Q: The target is a bacterial acylphosphatase, with this sequence: MVRFYFRFTGRVQGVGFRFFVAMNAERCHLTGWVKNMSDGSVTAEVQGTRVEIEKFLNLIQTGNRFVRVDEIEKEERPYEENEKRFHVRY

The starting binder is a nanobody, numbered sequentially along its chain: EVQLVESGGGLVQPGGSLRLSCAASGFTFERYYMSWVRQAPGKGLEWIGRIQLLDGTDYNPSLESLVTISRDNSKNTLYLQMNSLRAEDTATYYCAREPKPTPGGSVEDLDYWGQGTTVTVSS

Backbone model:
Amino acid sequence: MVRFYFRFTGRVQGVGFRFFVAMNAERCHLTGWVKNMSDGSVTAEVQGTRVEIEKFLNLIQTGNRFVRVDEIEKEERPYEENEKRFHVRY
Amino acid sequence: EVQLVESGGGLVQPGGSLRLSCAASGFTFERYYMSWVRQAPGKGLEWIGRIQLLDGTDYNPSLESLVTISRDNSKNTLYLQMNSLRAEDTATYYCAREPKPTPGGSVEDLDYWGQGTTVTVSS
């Protein structure tokens, strides 16, 4: 079990991306959060197995007709033992 | 400028092993999927496999038992380990960058290529 921070840039705000992230995180059995940032980026922390997080990233980068992810920054973070859900953060 | 430089090719005997290297520069190496592709003399391009953002790997099913892809992000270097080499593995081997991941692997998704390193498997 590992945890990662991600920062997504591109056409990622105002296009339903936070819900897209939350849906795919839940499909991949990940817990964590996603948040819009004032600079136009979207940040997230997700945790699960490396395989599940890789699958999640593949889904996010494929995008949909409204979402375009141009760059992903990543940083490993400490695992959160008591986190049970994925949620949108403000 | 994006640059990819392969090395480690040469002559090997059947049954032998070889590790190829690809030195990358001009971009943030760890943020990209990286692929290996080969071209046997007189043949088309054959996608070998790729390494993903968290170092998970996808392989061409026909080659999966013969190859291992890895990388060292601190050295900006991609590796291809090949084992149990056969004459049919004689080819020019290229590393290449995948700017946006797609489901499955394909040579058509690759934007920057190295010049290749030649591997000859012969007695």

A: Every structure and every shift in binding described here is a computational prediction, unconfirmed by measurement.

Q: What does Arg31Tyr/Gly56Asn do to the starting binder?

A: The pair makes it less likely to bind, by the model. Position 31 lies in the CDR1 loop and position 56 in CDR2. Neither the start nor this variant has a reliable placement on the target, so contacts cannot explain the difference. The start remains the baseline.

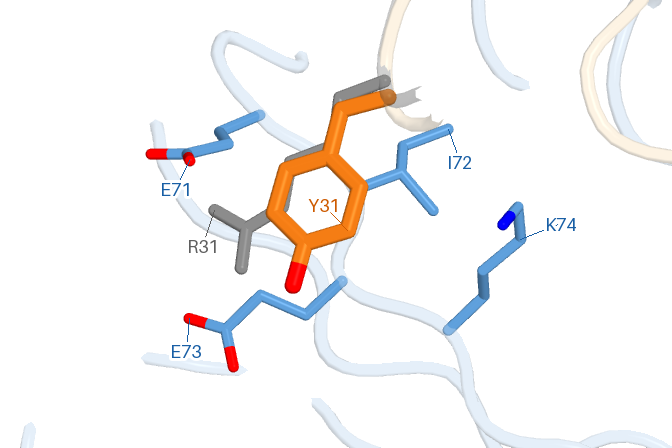
Arg31Tyr, with the old side chain in gray, the new one in orange, and target residues Glu71, Ile72, Glu73 and Lys74 in blue. Throughout, dashed lines are the polar contacts of just the one model drawn; a bond that most other predictions lack is treated as absent in the text.

Q: And Arg31Thr on its own?

A: By the model, this variant is also less likely to bind. A short polar side chain replaces a long positive one, and the placement stays uncertain. Simply removing the arginine does not appear to be enough.

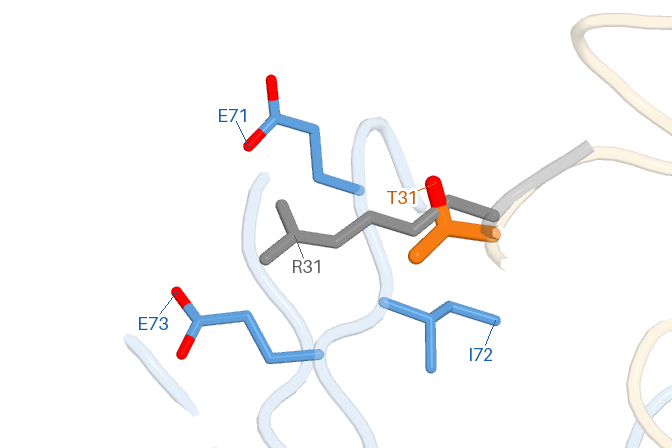
Arg31Thr, with target residues Glu71, Ile72 and Glu73.

Q: What about Arg31Asn/Gly56Ile?

A: That design is predicted to be more likely to bind, and it becomes the baseline. A defined interface now appears. Binder Asn31 hydrogen-bonds to target Glu71, on a strand. Binder Ile56 rests against Arg50, Val51 and Glu54 of a target helix and makes a backbone hydrogen bond with Glu54. Isoleucine plausibly supplies nonpolar surface that glycine lacks, while the asparagine amide suits a carboxylate partner. The edits arrive together, so neither can take sole credit.

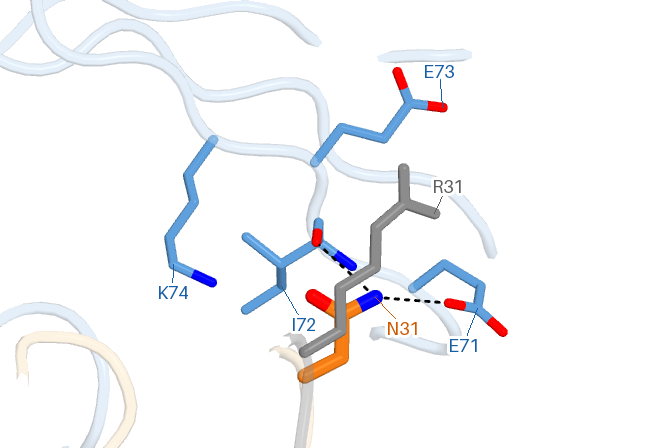
Arg31Asn, with target residues Glu71, Ile72, Glu73 and Lys74.

Q: From that baseline, how does Gln52Ile fare?

A: The model rates it far less likely to bind. Gln52, in CDR2, lies against target Glu54, and with isoleucine there the binder has no dependable placement. A branched hydrocarbon may be a poor substitute for a flexible amide beside an acidic residue. Gln52 stays.

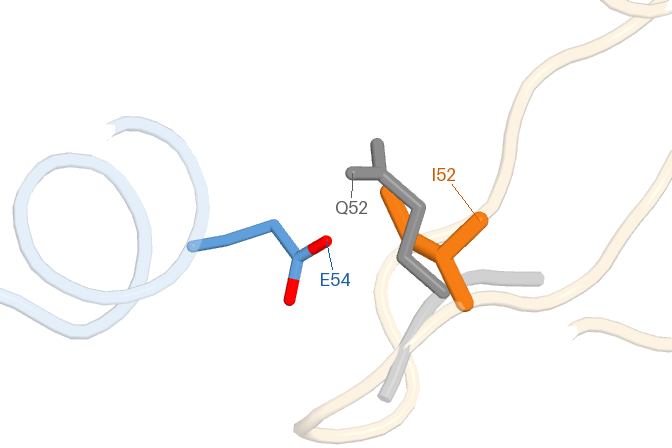
Gln52Ile, with target residue Glu54.

Q: What happens with Ile56Lys?

A: Binding becomes far less likely, by the model. The isoleucine covers target Arg50, Val51 and Glu54, whereas the lysine variant has no clear binding mode. Lysine could in principle pair with Glu54, but it would also bring positive charge toward Arg50 and is probably a poorer partner for Val51.

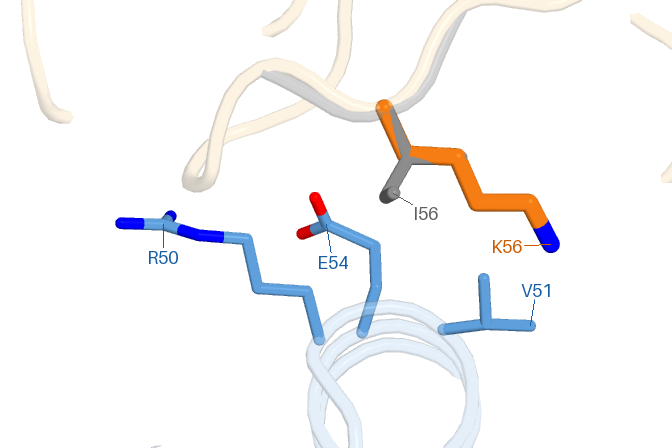
Ile56Lys, overlaid on the baseline pose, with target residues Arg50, Val51 and Glu54.

Q: How about Leu53Phe/Pro103Leu?

A: This pair is far less likely to bind in the prediction. In the baseline, CDR2 Leu53 sits against target Leu57 and has a backbone hydrogen bond with Glu54, while CDR3 Pro103 only grazes target Asn58. The variant cannot be placed reliably. The ring may crowd the helix, or losing proline may loosen CDR3, and this step cannot separate the two.

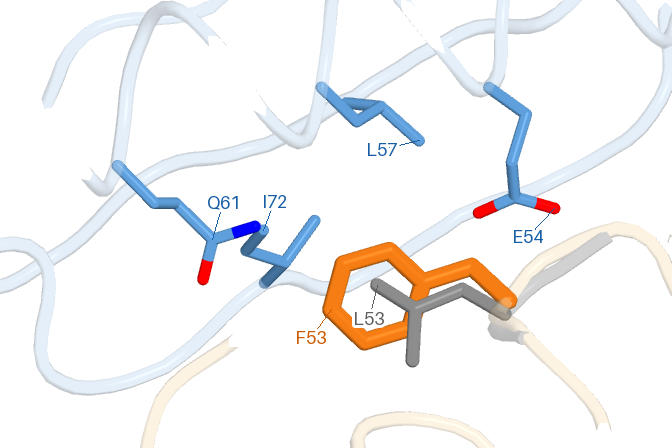
Leu53Phe, with target residues Glu54, Leu57, Gln61 and Ile72.

Q: And Leu53Tyr alone?

A: It is less likely to bind, by the model. The leucine's fit against target Leu57 gives way to an uncertain arrangement. Since tyrosine is the only edit, this suggests more directly that the site suits an aliphatic side chain better than an aromatic ring.

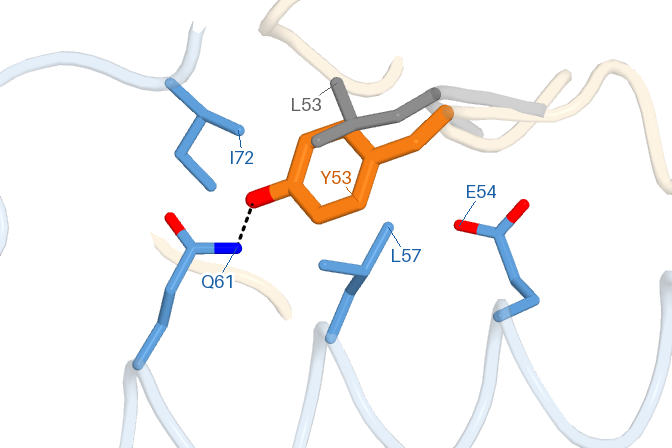
Leu53Tyr, with target residues Glu54, Leu57, Gln61 and Ile72.

Q: What comes of Asn31Leu/Gln52His?

A: The model makes this design far less likely to bind, and gives it no settled pose. Leucine cannot reproduce the asparagine's hydrogen bond to target Glu71, and histidine puts a rigid ring where glutamine meets target Glu54. Either could contribute.

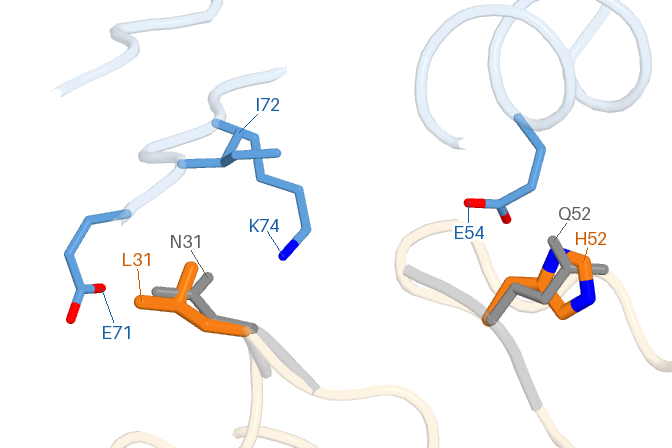
Asn31Leu/Gln52His, overlaid on the baseline pose, with target residues Glu54, Glu71, Ile72 and Lys74.

Q: What does Pro101Leu do in CDR3?

A: It leaves the nanobody less likely to bind, by the model. Pro101 leans on target Gln61, further along the helix, and no trustworthy pose emerges with leucine. Proline restricts the backbone, so it may hold the loop in a useful shape as well as making contact.

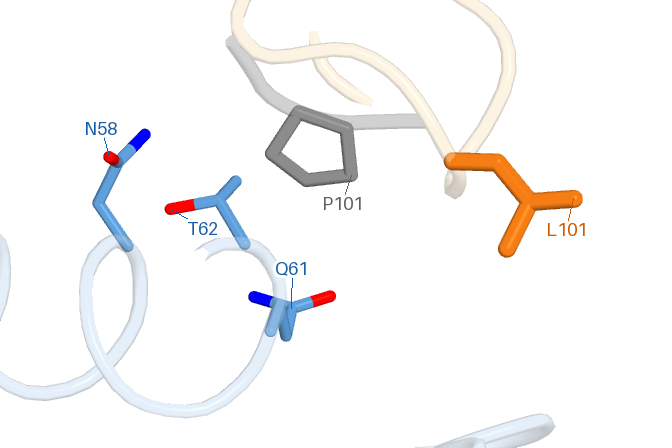
Pro101Leu, overlaid on the baseline pose, with target residues Asn58, Gln61 and Thr62.

Q: And the combination Leu54Ile/Pro101Leu?

A: It too is predicted less likely to bind than the baseline, with an unresolved placement. Leu54 in CDR2 reaches between the target's helix and strands, touching Phe4, Ile53, Glu54, Leu57 and Lys74, with backbone hydrogen bonds to Arg50 and Glu54. Isoleucine branches closer to the backbone and might fit differently, but Pro101Leu is unfavorable alone, so the effect of Leu54Ile is unclear.

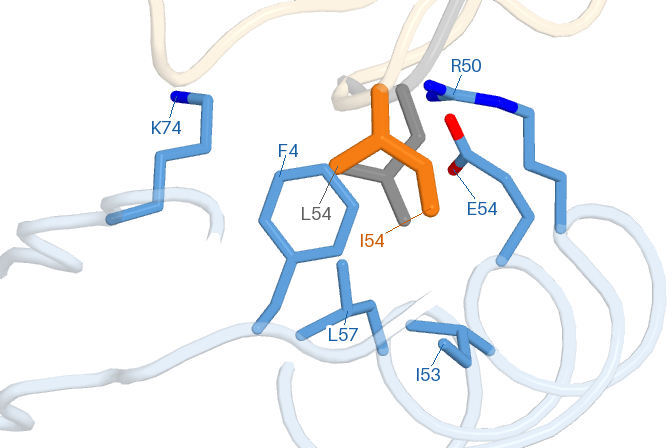
Leu54Ile, with target residues Phe4, Arg50, Ile53, Glu54, Leu57 and Lys74.

Q: How does Leu54Trp turn out?

A: By the model, it is far less likely to bind. Leucine nestles among target Phe4, Ile53 and Leu57, while the tryptophan variant has no reliable pose. The indole is probably too bulky for that space, which suggests that shape matters here as well as nonpolar character.

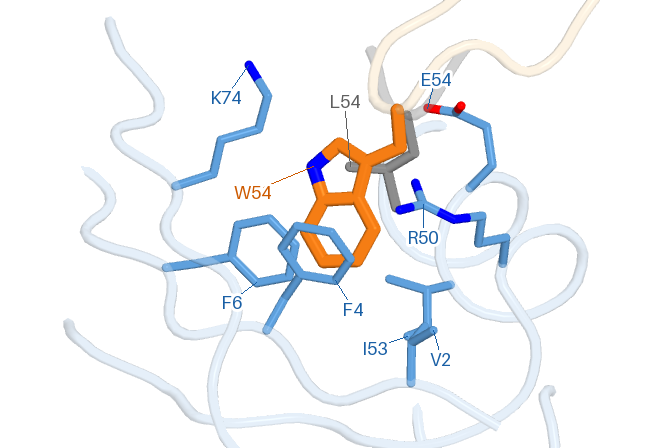
Leu54Trp, overlaid on the baseline pose, with target residues Val2, Phe4, Phe6, Arg50, Ile53, Glu54 and Lys74.

Q: What about Glu30Ser/Glu98Asp?

A: This design is more likely to bind, by the model, and both edits join the baseline. In CDR1, Glu30 only brushes target Lys74, whereas Ser30 makes a backbone hydrogen bond with it. Position 98 in CDR3 has no consistent target contact with either side chain. Elsewhere, binder Tyr33 gains a hydrogen bond to target Gln61 and binder Gln52 gains one to target Asn58, while binder Leu54 loses its packing against target Leu57 and Lys74. The loops seem to settle differently, though which edit drives this is unknown.

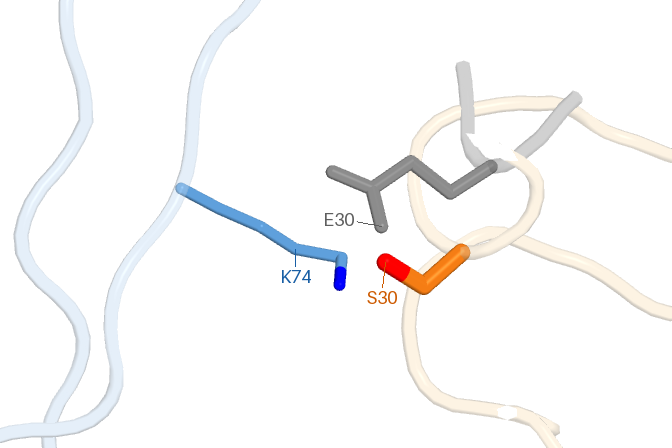
Glu30Ser, with target residue Lys74.

Q: On that baseline, what does Gln52Glu/Leu54Asn do?

A: It makes binding far less likely in the model, leaving the interface undefined. Gln52 lies against target Glu54 and hydrogen-bonds to Asn58, so glutamate there would put like charges together. Asparagine at 54 would set a polar group where leucine meets target Phe4 and Ile53. Both are plausible costs.

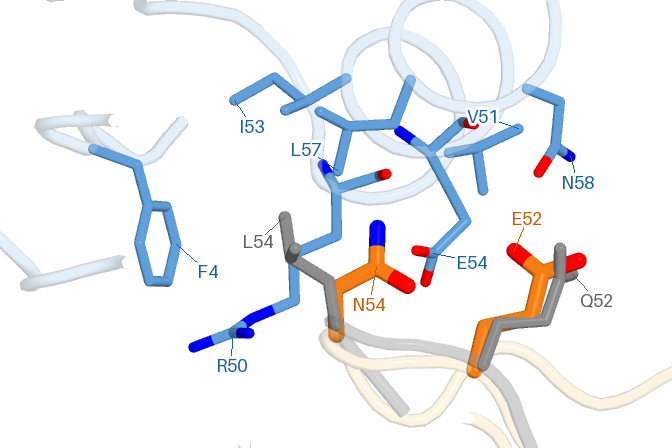
Gln52Glu/Leu54Asn, overlaid on the baseline pose, with target residues Phe4, Arg50, Val51, Ile53, Glu54, Leu57 and Asn58.

Q: And Asn31Asp/Asp55Lys?

A: That variant is far less likely to bind, by the model. In this baseline, binder Asn31 only skims target Ile72, Glu73 and Lys74, and CDR2 Asp55 hardly reaches target Glu54. The variant has no dependable pose, and such light contacts do not explain so large a drop. Repulsion between Asp31 and the target strand's glutamates is one possibility.

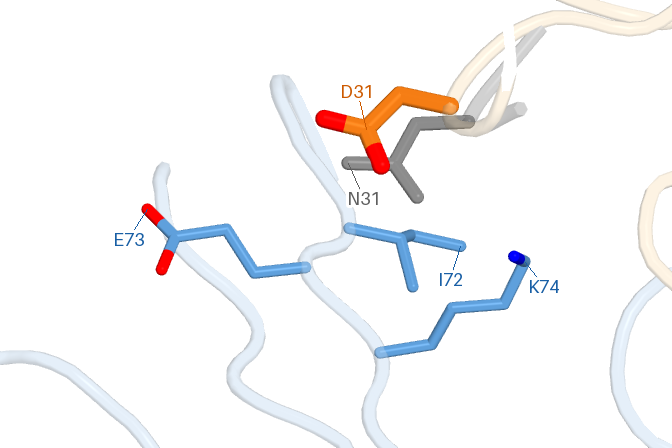
Asn31Asp, overlaid on the baseline pose, with target residues Ile72, Glu73 and Lys74.

Q: What is the result of Leu53Gln/Ile56Phe?

A: The model finds it far less likely to bind and cannot place it with confidence. Glutamine would bring a polar amide to the contact with target Leu57, and phenylalanine a broad ring to the patch at target Arg50 and Val51. Both original residues make backbone hydrogen bonds with target Glu54, which either edit might disturb.

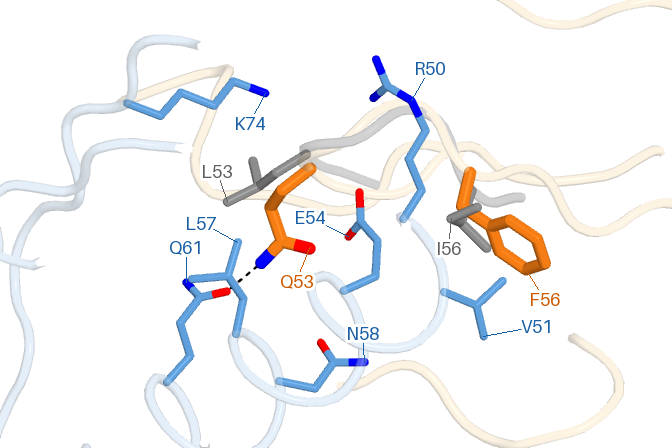
Leu53Gln/Ile56Phe, with target residues Arg50, Val51, Glu54, Leu57, Asn58, Gln61 and Lys74.

Q: How does Ser30Arg compare with the baseline?

A: It is less likely to bind, by the model. The backbone hydrogen bond to target Lys74 survives, but arginine places its positive charge close to that lysine. Repulsion is the likely cost, and Ser30 stays.

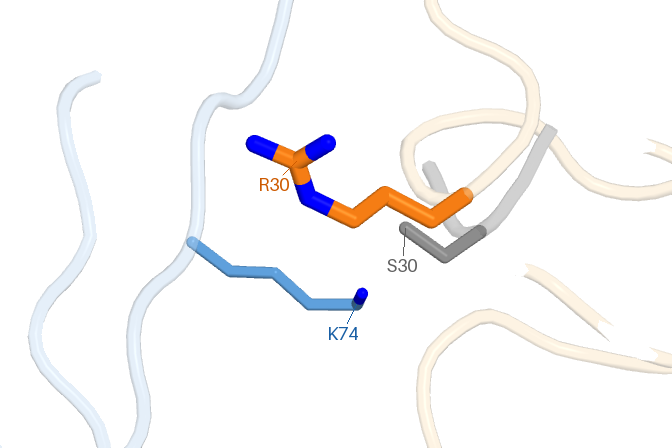
Ser30Arg, with target residue Lys74.

Q: What about Ile56Pro/Val107Leu?

A: Binding is predicted to be far less likely, and no clear pose remains. Proline has no backbone NH and constrains the loop, so it may disrupt both the hydrogen bond from Ile56 to target Glu54 and the packing around it. Val107 in CDR3 makes no lasting target contact, which points toward position 56 without proving it.

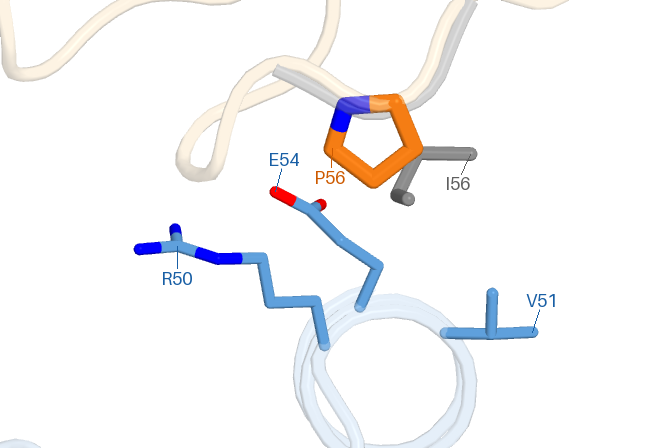
Ile56Pro, with target residues Arg50, Val51 and Glu54.

Q: What happens with Tyr32Lys?

A: The design is far more likely to bind, by the model, and becomes the baseline. Tyr32 in CDR1 has no stable contact with the target, but Lys32 forms a salt bridge with target Glu71. Binder Leu54 meanwhile stops packing against target Glu54. This is a single edit, so the gain belongs to it, most plausibly because a long, positive side chain can reach the acidic group on the strand.

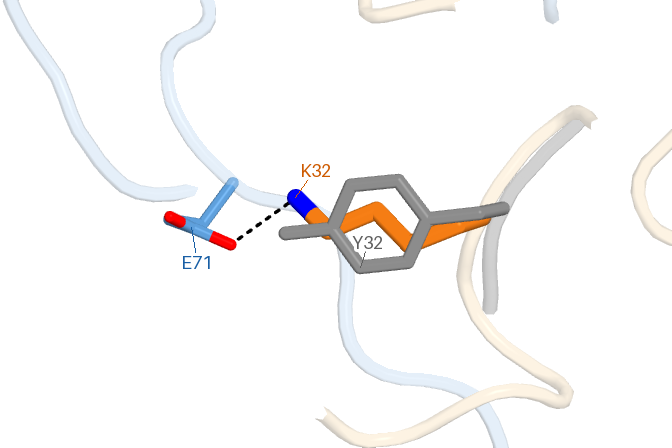
Tyr32Lys, with target residue Glu71.

Q: And Asn31Tyr/Gln52Tyr from there?

A: The model judges it less likely to bind. Tyr31 lies against target Glu73 and Lys74, which asparagine only skims. Tyr52 keeps the contact with target Glu54 but lacks glutamine's hydrogen bond to Asn58. Binder Ile56 also loses its backbone hydrogen bond to target Glu54, and binder Pro101 its packing against target Asn58. The added aromatic contact apparently does not repay those losses, and neither edit is kept.

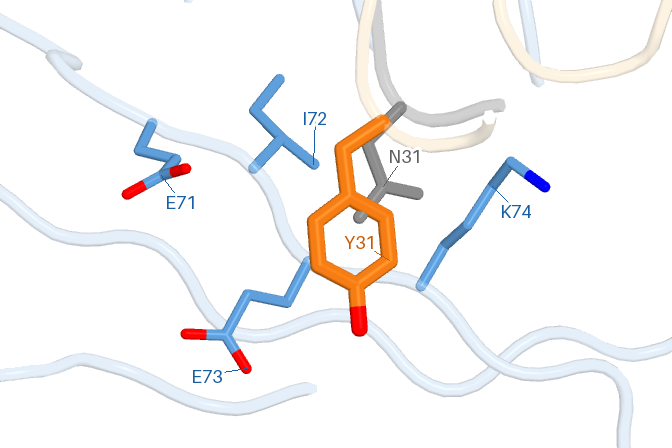
Asn31Tyr, with target residues Glu71, Ile72, Glu73 and Lys74.

Q: Which design ranks best overall?

A: The one carrying Glu30Ser/Arg31Asn/Tyr32Lys/Gly56Ile/Glu98Asp. By the model, it is far more likely to bind than the start, and its interface is confidently predicted. Its sequence is: EVQLVESGGGLVQPGGSLRLSCAASGFTFSNKYMSWVRQAPGKGLEWIGRIQLLDITDYNPSLESLVTISRDNSKNTLYLQMNSLRAEDTATYYCARDPKPTPGGSVEDLDYWGQGTTVTVSS

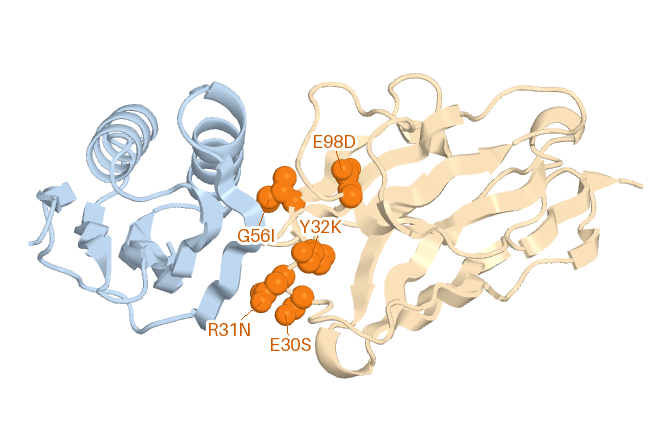
The whole final complex, with the target in pale blue, the binder in pale orange, and side chains that differ from the start as orange spheres.

Q: What does this target want from a binder?

A: The predictions favor aliphatic CDR2 side chains along the target helix. Binder Leu53 meets target Leu57 and Ile72, binder Leu54 meets target Phe4, Arg50 and Ile53, and binder Ile56 meets target Arg50, Val51 and Glu54. Backbone hydrogen bonds tie this loop to target Glu54 and Arg50.

Around that core, they favor matched polar partners: binder Lys32 for target Glu71, binder Gln52 for target Asn58, and binder Tyr33 for target Gln61. A small, neutral Ser30 suits the backbone contact with target Lys74, and Pro101 supplies CDR3 packing against target Asn58.

They disfavor aromatic rings at binder positions 53 and 54, lysine at 56, arginine at 30, isoleucine at 52 and leucine at 101. Polar replacements for the CDR2 leucines and proline at 56 also look unfavorable, though that evidence comes only from paired edits.